Minibinder mutations at the surface of glutathione S-transferase P 10

The target is glutathione S-transferase P 10 from Caenorhabditis, a member of an enzyme family that attaches glutathione to reactive compounds.

Target sequence: MAVPQLYYFTIRGFGEYIRLLFLDNGIKFEDIRFDYEGNEWQEFKKGMLLGQLPCLKVDGQEIVQTGAIMRHLGRVHGLNGSNEQEATFLDMFFEGVRDVRMKYVRYIYYDEGTREDCVNKTIPEALVKLEELFKAHSGDFIIGNKISYADYILFEELDVYHVLDANILDKFPTLKSFWERMWKRPNLNAYLEKRKADKVWINAIEKGMN

Starting binder, a helical minibinder of 77 residues: MSRALRRAIEAVRERHEMVLDVLGESEAQLDFQDYLDEVLGESPANARRFLEKEGFSESEIRRVIREYARELRRSGR

Structure prediction before any mutation:
Amino acid sequence: MAVPQLYYFTIRGFGEYIRLLFLDNGIKFEDIRFDYEGNEWQEFKKGMLLGQLPCLKVDGQEIVQTGAIMRHLGRVHGLNGSNEQEATFLDMFFEGVRDVRMKYVRYIYYDEGTREDCVNKTIPEALVKLEELFKAHSGDFIIGNKISYADYILFEELDVYHVLDANILDKFPTLKSFWERMWKRPNLNAYLEKRKADKVWINAIEKGMN
Amino acid sequence: MSRALRRAIEAVRERHEMVLDVLGESEAQLDFQDYLDEVLGESPANARRFLEKEGFSESEIRRVIREYARELRRSGR
Repeated sequence: MAVPQLYYFTIRGFGEYIRLLFLDNGIKFEDIRFDYEGNEWQEFKKGMLLGQLPCLKVDGQEIVQTGAIMRHLGRVHGLNGSNEQEATFLDMFFEGVRDVRMKYVRYIYYDEGTREDCVNKTIPEALVKLEELFKAHSGDFIIGNKISYADYILFEELDVYHVLDANILDKFPTLKSFWERMWKRPNLNAYLEKRKADKVWINAIEKGMN
Repeated sequence: MSRALRRAIEAVRERHEMVLDVLGESEAQLDFQDYLDEVLGESPANARRFLEKEGFSESEIRRVIREYARELRRSGR
């Protein structure tokens, strides 16, 4: 049986959410990584639906757009809550995480604000709301004690912010505790330690690696 | 338009294309003109950081920042 093929760049970026979901759930996949500036990416781009990554090829289907991929995997692997109310909460939570990421992206790629503004104001102000939303359910994850596709997105974003400033989660004990629990998951820990040791870039530019 | 400004605009265009590839058009959400205004027009400090990384000299950087600020005022953007 053919395994899913994930196409992304060599960086963490948006592809990392999908990698973490696959790894944590013991799902074998092909992790195909392009150098941004390489000829292989430019040739692959020509045949794509939207000309952009990440792209997941699975069961004869090409799925693009990060949110569509993650929600699809959430549905097919039982990572989308147990009912309509929980699925809606995960959608809402994901949009909240996406809002924080867009602020980070504007700092990284658009040079919006200073590093000090970003780590002391912009990101923390956004994390206040995510901390409150996370507390809406008792348990270890966004919707209580059952992990979801949105937990992988949240974890990766928190880790990205922690790389930017090691103290950034100190004001958010619920999110910090979640981040620590995700690091210790048996199917993720070795991967995350190797990723850290190898200094795998988060973005297409070096900005944000310290 | 000076050579320095023309060169700066092309450097921003190359970065914008990379950003679109990496983030996806739907995630990036800025057209080129808006991105150009963000990089060169919003803050002299931001523009300087970008231009230094692109190898512009101090005199070129001052010229680009000054000229682009004039273009923004003329355009009403």

The site on the target is rich in aromatic side chains, including Y8 and F9 on a strand, Y36 in a loop, and F14, W41, Y109 and Y110 in helices. It also takes in the basic K45 and R106, an acidic loop from D111 to T114, and a loop from A204 to K207.

Every structure and binding outcome here comes from computation, and none from measurement. Each round mutates the best binder so far, called the template, and is judged against it.

1. What follows from changing E to D at position 17 and Q to D at position 33? The binder's E17, in helix 1, only grazes target Y36, and its Q33, in helix 2, has no lasting contact with the target. Predicted binding is about the same, so the starting design remains the template. Neither aspartate settles against the target, which suggests that these positions contribute little to the interface.

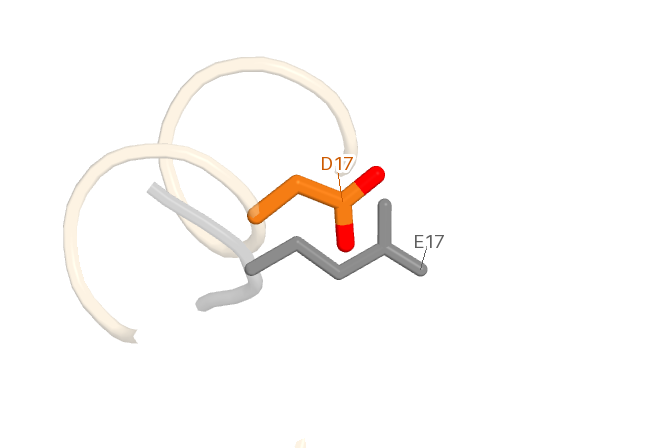
E to D at position 17, with the old side chain gray and the new one orange; target residues, blue in other close-ups, are too distant to be drawn. Each close-up shows one of several predicted models, with close polar atoms joined by dashes; the description keeps to bonds found in a majority of the models.

2. Suppose E to D at position 17 is paired instead with A to M at position 47: how does the binder fare? Its E17 brushes target Y36, while its A47, in helix 3, has no regular partner on the target. The calculation shows no real preference, and the template stays. Neither D17 nor M47 holds a contact, so the longer hydrophobic side chain probably finds no target surface to cover.

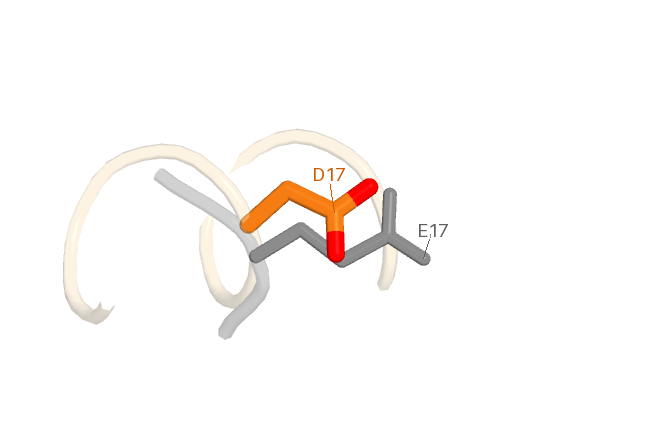
E to D at position 17, with no target residue near enough to show.

3. How does helix 1 respond to M to L at position 18 and L to A at position 23? Binder M18 rests against target Y36, Y109 and A204 and hydrogen-bonds to Y36 through its backbone, while binder L23 lies against target F14, V105 and Y109. The variant comes out level in the prediction and is not kept. L18 retains only the packing with target Y36 and A204, and A23 reaches only F14. Elsewhere, binder V22 meets target Y109 and binder R49 bonds to the backbone of target D111, gains that may offset the losses.

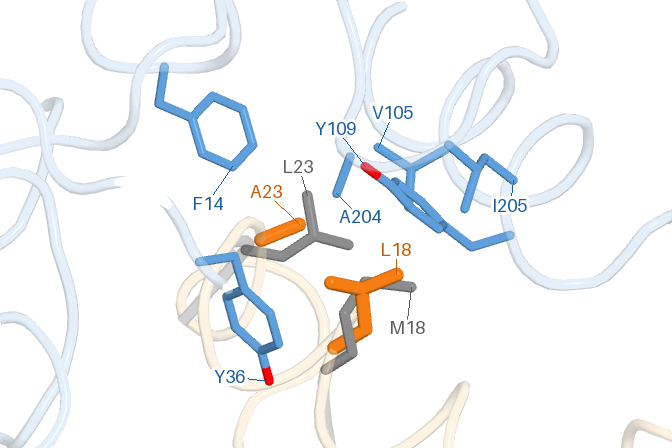
M to L at position 18 and L to A at position 23, among target F14, Y36, V105, Y109, A204 and I205.

4. The binder's loop residue L30 leans on target Y110, so what does L to Y at position 30 do? It leaves predicted binding essentially unchanged, and the template is retained. The tyrosine makes no persistent contact with the target, implying that the leucine's contact is dispensable.

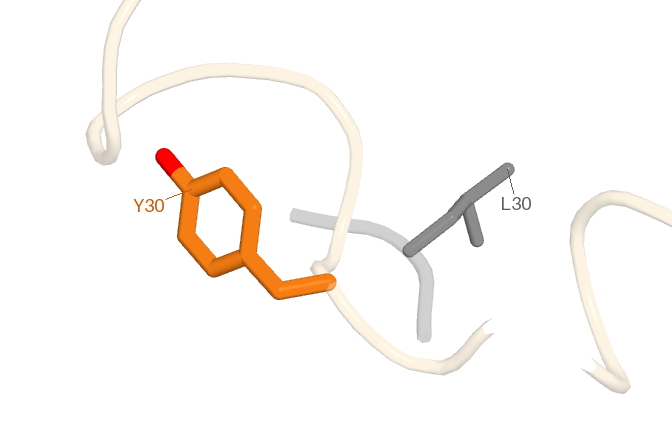
L to Y at position 30, with the old binder overlaid on the new pose and no target residue close enough to draw.

5. What is the combined effect of M to S at position 18, Y to A at position 35 and F to Y at position 50? Binder M18 touches target Y36, Y109 and A204. In helix 2, Y35 sits against target Y110 and hydrogen-bonds to the Y109 backbone, and in helix 3, F50 skims target D111. The set is predicted to weaken binding and is dropped. The variant cannot be placed reliably on the target, so its contacts are unknown. Removing large side chains from an aromatic surface is a plausible cause, though no single mutation can be blamed.

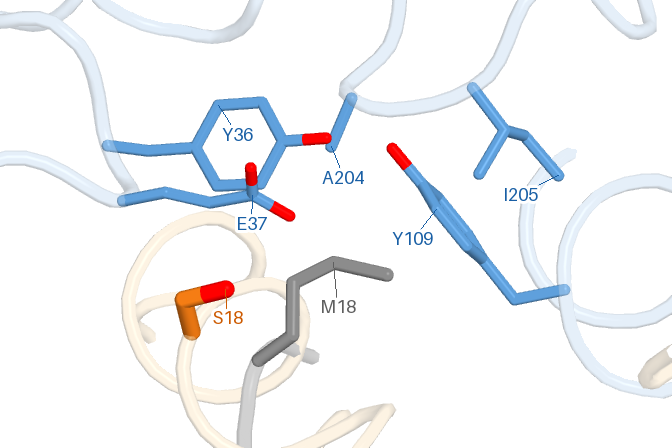
M to S at position 18, beside target Y36, E37, Y109, A204 and I205.

6. Where do R to K at position 15, L to G at position 30 and E to R at position 42 leave the design? In helix 1, R15 forms a salt bridge with target D111 and a hydrogen bond to the Y109 backbone. Binder L30 touches target Y110, and E42, in helix 2, lies near the similarly charged target E112. The variant roughly ties with the template in silico and is set aside. K15 preserves the arginine's interactions and also lies against target Y109, while G30 loses contact. R42 ends up near target R106, perhaps trading one repulsion for another. New contacts from binder D21 to target L53, and from binder S26 and E27 to target R98, bring no evident net gain.

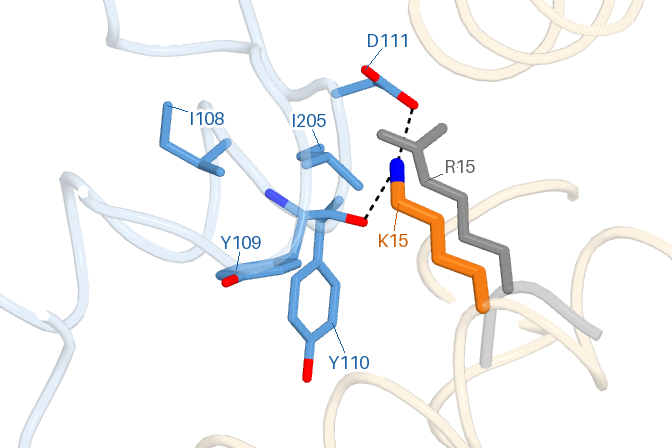
R to K at position 15, with target I108, Y109, Y110, D111 and I205.

7. What happens with E to R at position 10, in helix 1, and K to Y at position 53, in helix 3? Neither original residue has a stable contact with the target. Predicted binding is much stronger, and this variant becomes the template. R10 stays out of contact, but Y53 lies against target I205 and hydrogen-bonds to the E206 backbone. Along the same helix, binder N46 bonds to the backbone of target G113, and binder R49 bonds to the backbone of target D111 and rests on G113. Binder L30 leaves target Y110. The tyrosine probably helps seat helix 3 on these target loops, although neither mutation is tested alone.

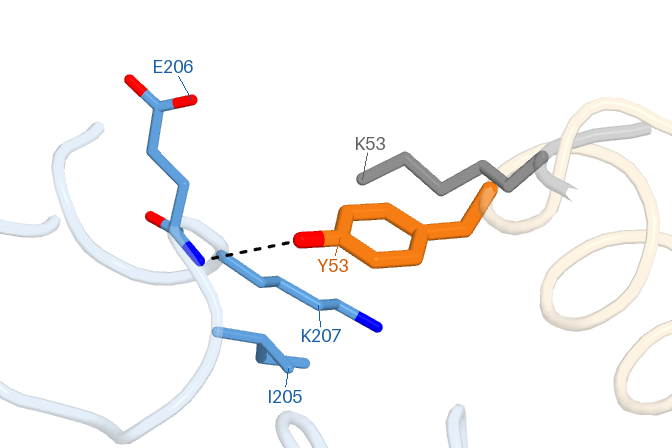
K to Y at position 53, next to target I205, E206 and K207.

8. Binder S26, in the loop after helix 1, rests against target M102; does S to D at position 26 alter the prediction? Computed binding hardly moves, so the template keeps its serine. D26 forms a salt bridge with target R101. The cost of drawing charged groups out of water may cancel what the pairing offers.

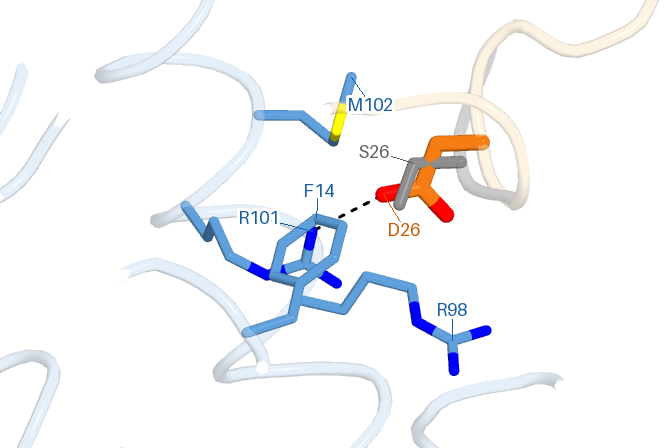
S to D at position 26, near target F14, R98, R101 and M102.

9. How do M to W at position 18, L to F at position 23 and E to K at position 25 play out? Binder M18 now contacts target Y36, Y109, A204 and I205, and binder L23 meets target F14, V105 and Y109. The binder's loop residue E25 lies against target F14, Q65 and T66, hydrogen-bonding to the side chain and backbone of T66. The calculation strongly disfavors this combination, and the template stands. No dependable bound arrangement emerges. The larger rings may crowd surfaces that accommodate methionine and leucine, but their effect cannot be separated from that of the charge reversal.

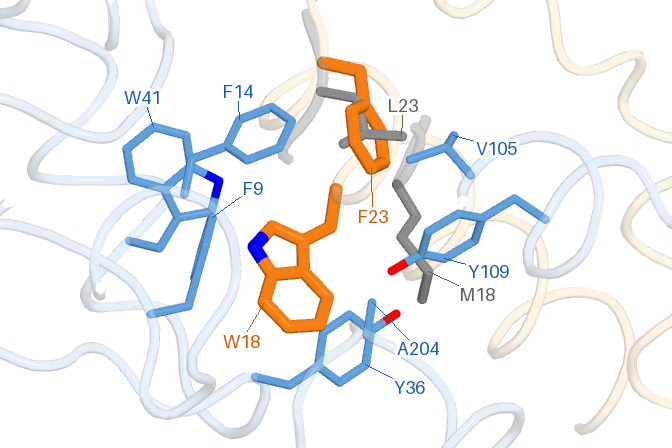
M to W at position 18 and L to F at position 23, amid target F9, F14, Y36, W41, V105, Y109 and A204.

10. What comes of E to F at position 17, Y to N at position 35 and R to L at position 49? Binder E17 just reaches target Y36, and binder Y35 engages target Y110 and the Y109 backbone. In helix 3, R49 rests on target G113 and hydrogen-bonds to the backbones of D111 and G113. This variant underperforms in silico and is not carried forward. F17 remains marginal, N35 touches target Y110 and bonds to R106, and L49 only grazes target D111. Binder V19, D21 and V22 gain contacts, but L23 and E25 lose some packing and R15 loses its salt bridge to target D111. Leucine's side chain cannot donate hydrogen bonds, which may account for part of the result.

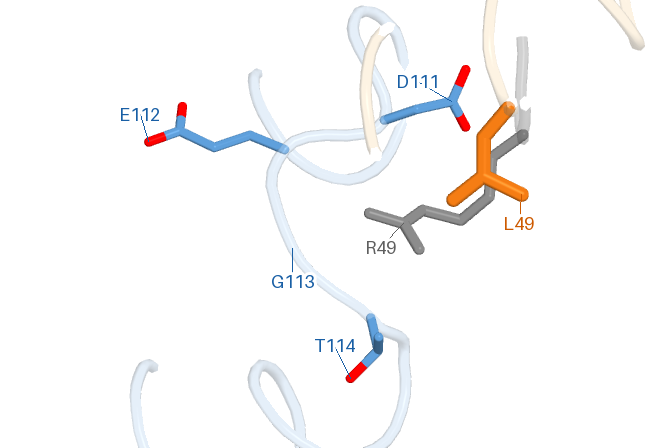
R to L at position 49, alongside target D111, E112, G113 and T114.

11. What should be expected from E to M at position 38 with R to A at position 49? In helix 2, E38 makes a salt bridge with target R106 and touches Y110, while binder R49 bonds to the backbone at target D111 and G113. The pair comes out far behind in the prediction, leaving the template in place. M38 lies against target Y110 and D111, A49 has no lasting contact, and the binder shifts. Its R15 loses hold of target Y109 and D111, and its M18 leaves target I205, although its L30 regains target Y110. Losing polar anchors on both helices probably unsettles the whole interface.

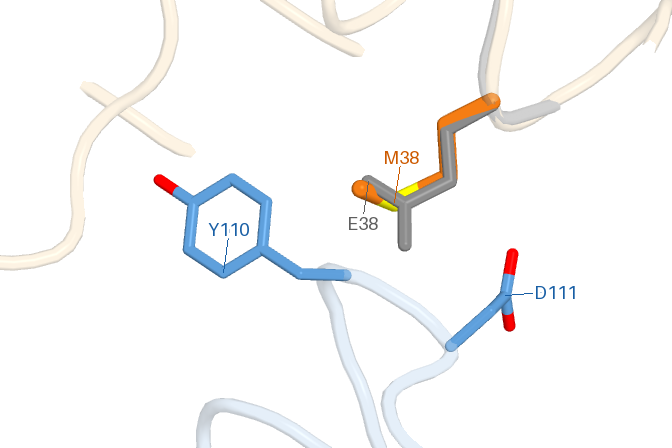
E to M at position 38 near target Y110 and D111, with the old binder superimposed on the new pose.

12. And what about R to Y at position 49 alone, replacing the arginine that bonds to the backbone of target D111 and G113? Predicted binding is weaker, so the template keeps R49. The tyrosine lies against target K207 instead. Binder R15 again loses its bonds to target Y109 and D111, and new contacts with target I205, R98 and Y110 apparently do not compensate. Leucine, alanine and tyrosine at position 49 all coincide with loss of the R15 salt bridge, suggesting that a long, positive hydrogen-bond donor here keeps the binder aligned with the acidic loop.

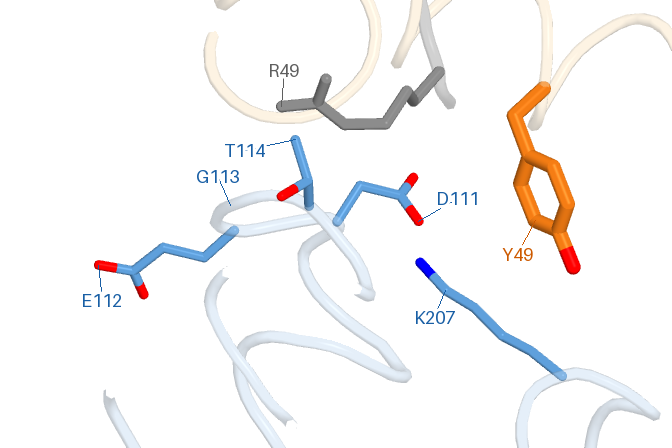
R to Y at position 49, with target D111 through T114 and K207.

13. Binder E25 lies against target F14, Q65 and T66 and hydrogen-bonds to T66, so how does E to M at position 25 turn out? The mutation is predicted to strengthen binding and joins the template. M25 itself only brushes target Q52. Nearby, binder D21 gains packing with target F9, and binder V22 meets target I11 and bonds through its backbone to Y8, while binder L23 leaves target Y109. The methionine's own contacts do not explain the gain. Releasing the glutamate may let the end of helix 1 settle more closely onto the target.

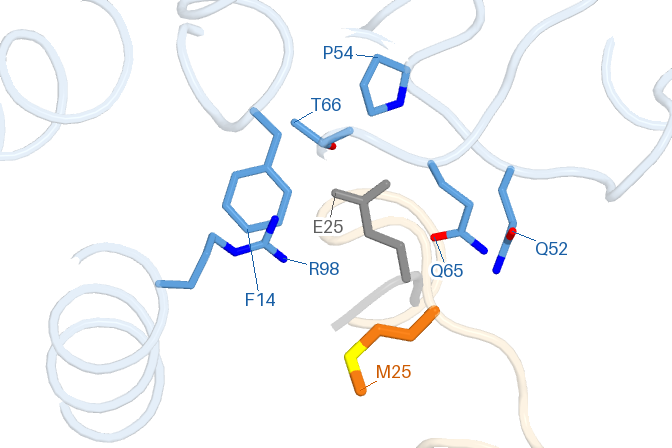
E to M at position 25, among target F14, Q52, P54, Q65, T66 and R98.

14. What does the calculation make of D to T at position 31, Y to F at position 35 and E to K at position 42? In this template, neither the loop residue D31 nor E42 keeps a target contact, while Y35 sits against target Y110 and bonds to the Y109 backbone. The variant outperforms the template in silico and replaces it. T31 remains free of the target, and F35 keeps the Y110 contact without the hydrogen bond. K42 lies against target E112 and forms a salt bridge with it, despite being near R106. Binder M18 gains contact with target Y109, and binder N46 moves from target D111 and G113 to the Y110 backbone. The new charge pair may help, but it is not isolated, and the earlier variant carrying arginine here showed neither that pairing nor a gain.

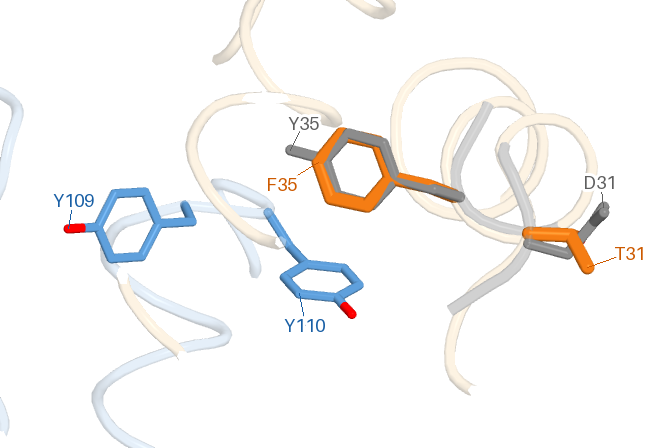
Y to F at position 35 and D to T at position 31, with target Y109 and Y110.

15. How does the design fare with D to I at position 21, L to Y at position 23 and F to H at position 50? In helix 1, D21 touches target F9, hydrogen-bonds to Y36 and W41, and forms a salt bridge with K45. Binder L23 meets target F14 and V105, and binder F50 rests on target D111. The variant comes out behind in the prediction and is not adopted. I21 keeps the aromatic packing but loses the polar bonds. Y23 adds contact with target Y109 and a hydrogen bond to R101, and H50 adds one to target D111. Losing the aspartate's network probably outweighs these additions, though the larger ring at position 23 could also contribute.

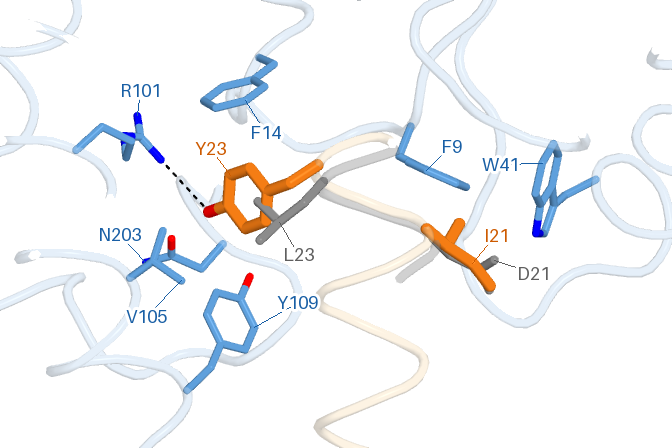
D to I at position 21 and L to Y at position 23, near target F9, F14, W41, R101, V105 and Y109.

The best design overall is the template from round 14, with predicted binding far stronger than that of the start and a confidently modelled interface. It carries E to R at position 10, E to M at position 25, D to T at position 31, Y to F at position 35, E to K at position 42 and K to Y at position 53.

Final binder sequence: MSRALRRAIRAVRERHEMVLDVLGMSEAQLTFQDFLDEVLGKSPANARRFLEYEGFSESEIRRVIREYARELRRSGR

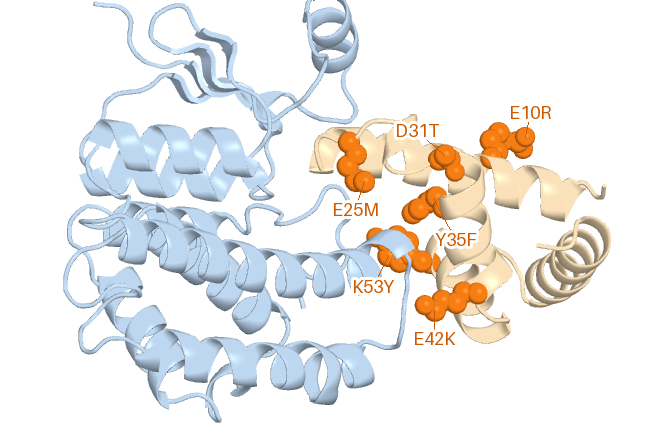
The whole final complex, with the target pale blue, the binder pale orange and side chains that differ from the start as orange spheres.

On binder helix 1, the predictions favor a positive residue at position 15 for target D111, and aspartate at 21 for target Y36, W41 and K45. Medium-sized aliphatic side chains at binder positions 18, 19, 22 and 23 cover the aromatic surface. In the following loop, methionine is preferred to glutamate at 25.

On helix 2, the favored design has an aromatic ring at 35 against target Y110, glutamate at 38 for target R106, and lysine at 42 for target E112. On helix 3, it has arginine at 49 for the backbone of target D111 and G113, and tyrosine at 53 against target I205 and K207. Of these preferences, only those at 25 and 49 rest on single mutations.

The predictions argue most directly against replacing binder R49. More tentatively, they disfavor large rings at 18 and 23, small side chains at 18 and 35, and hydrophobic replacements for the acids at 21 and 38.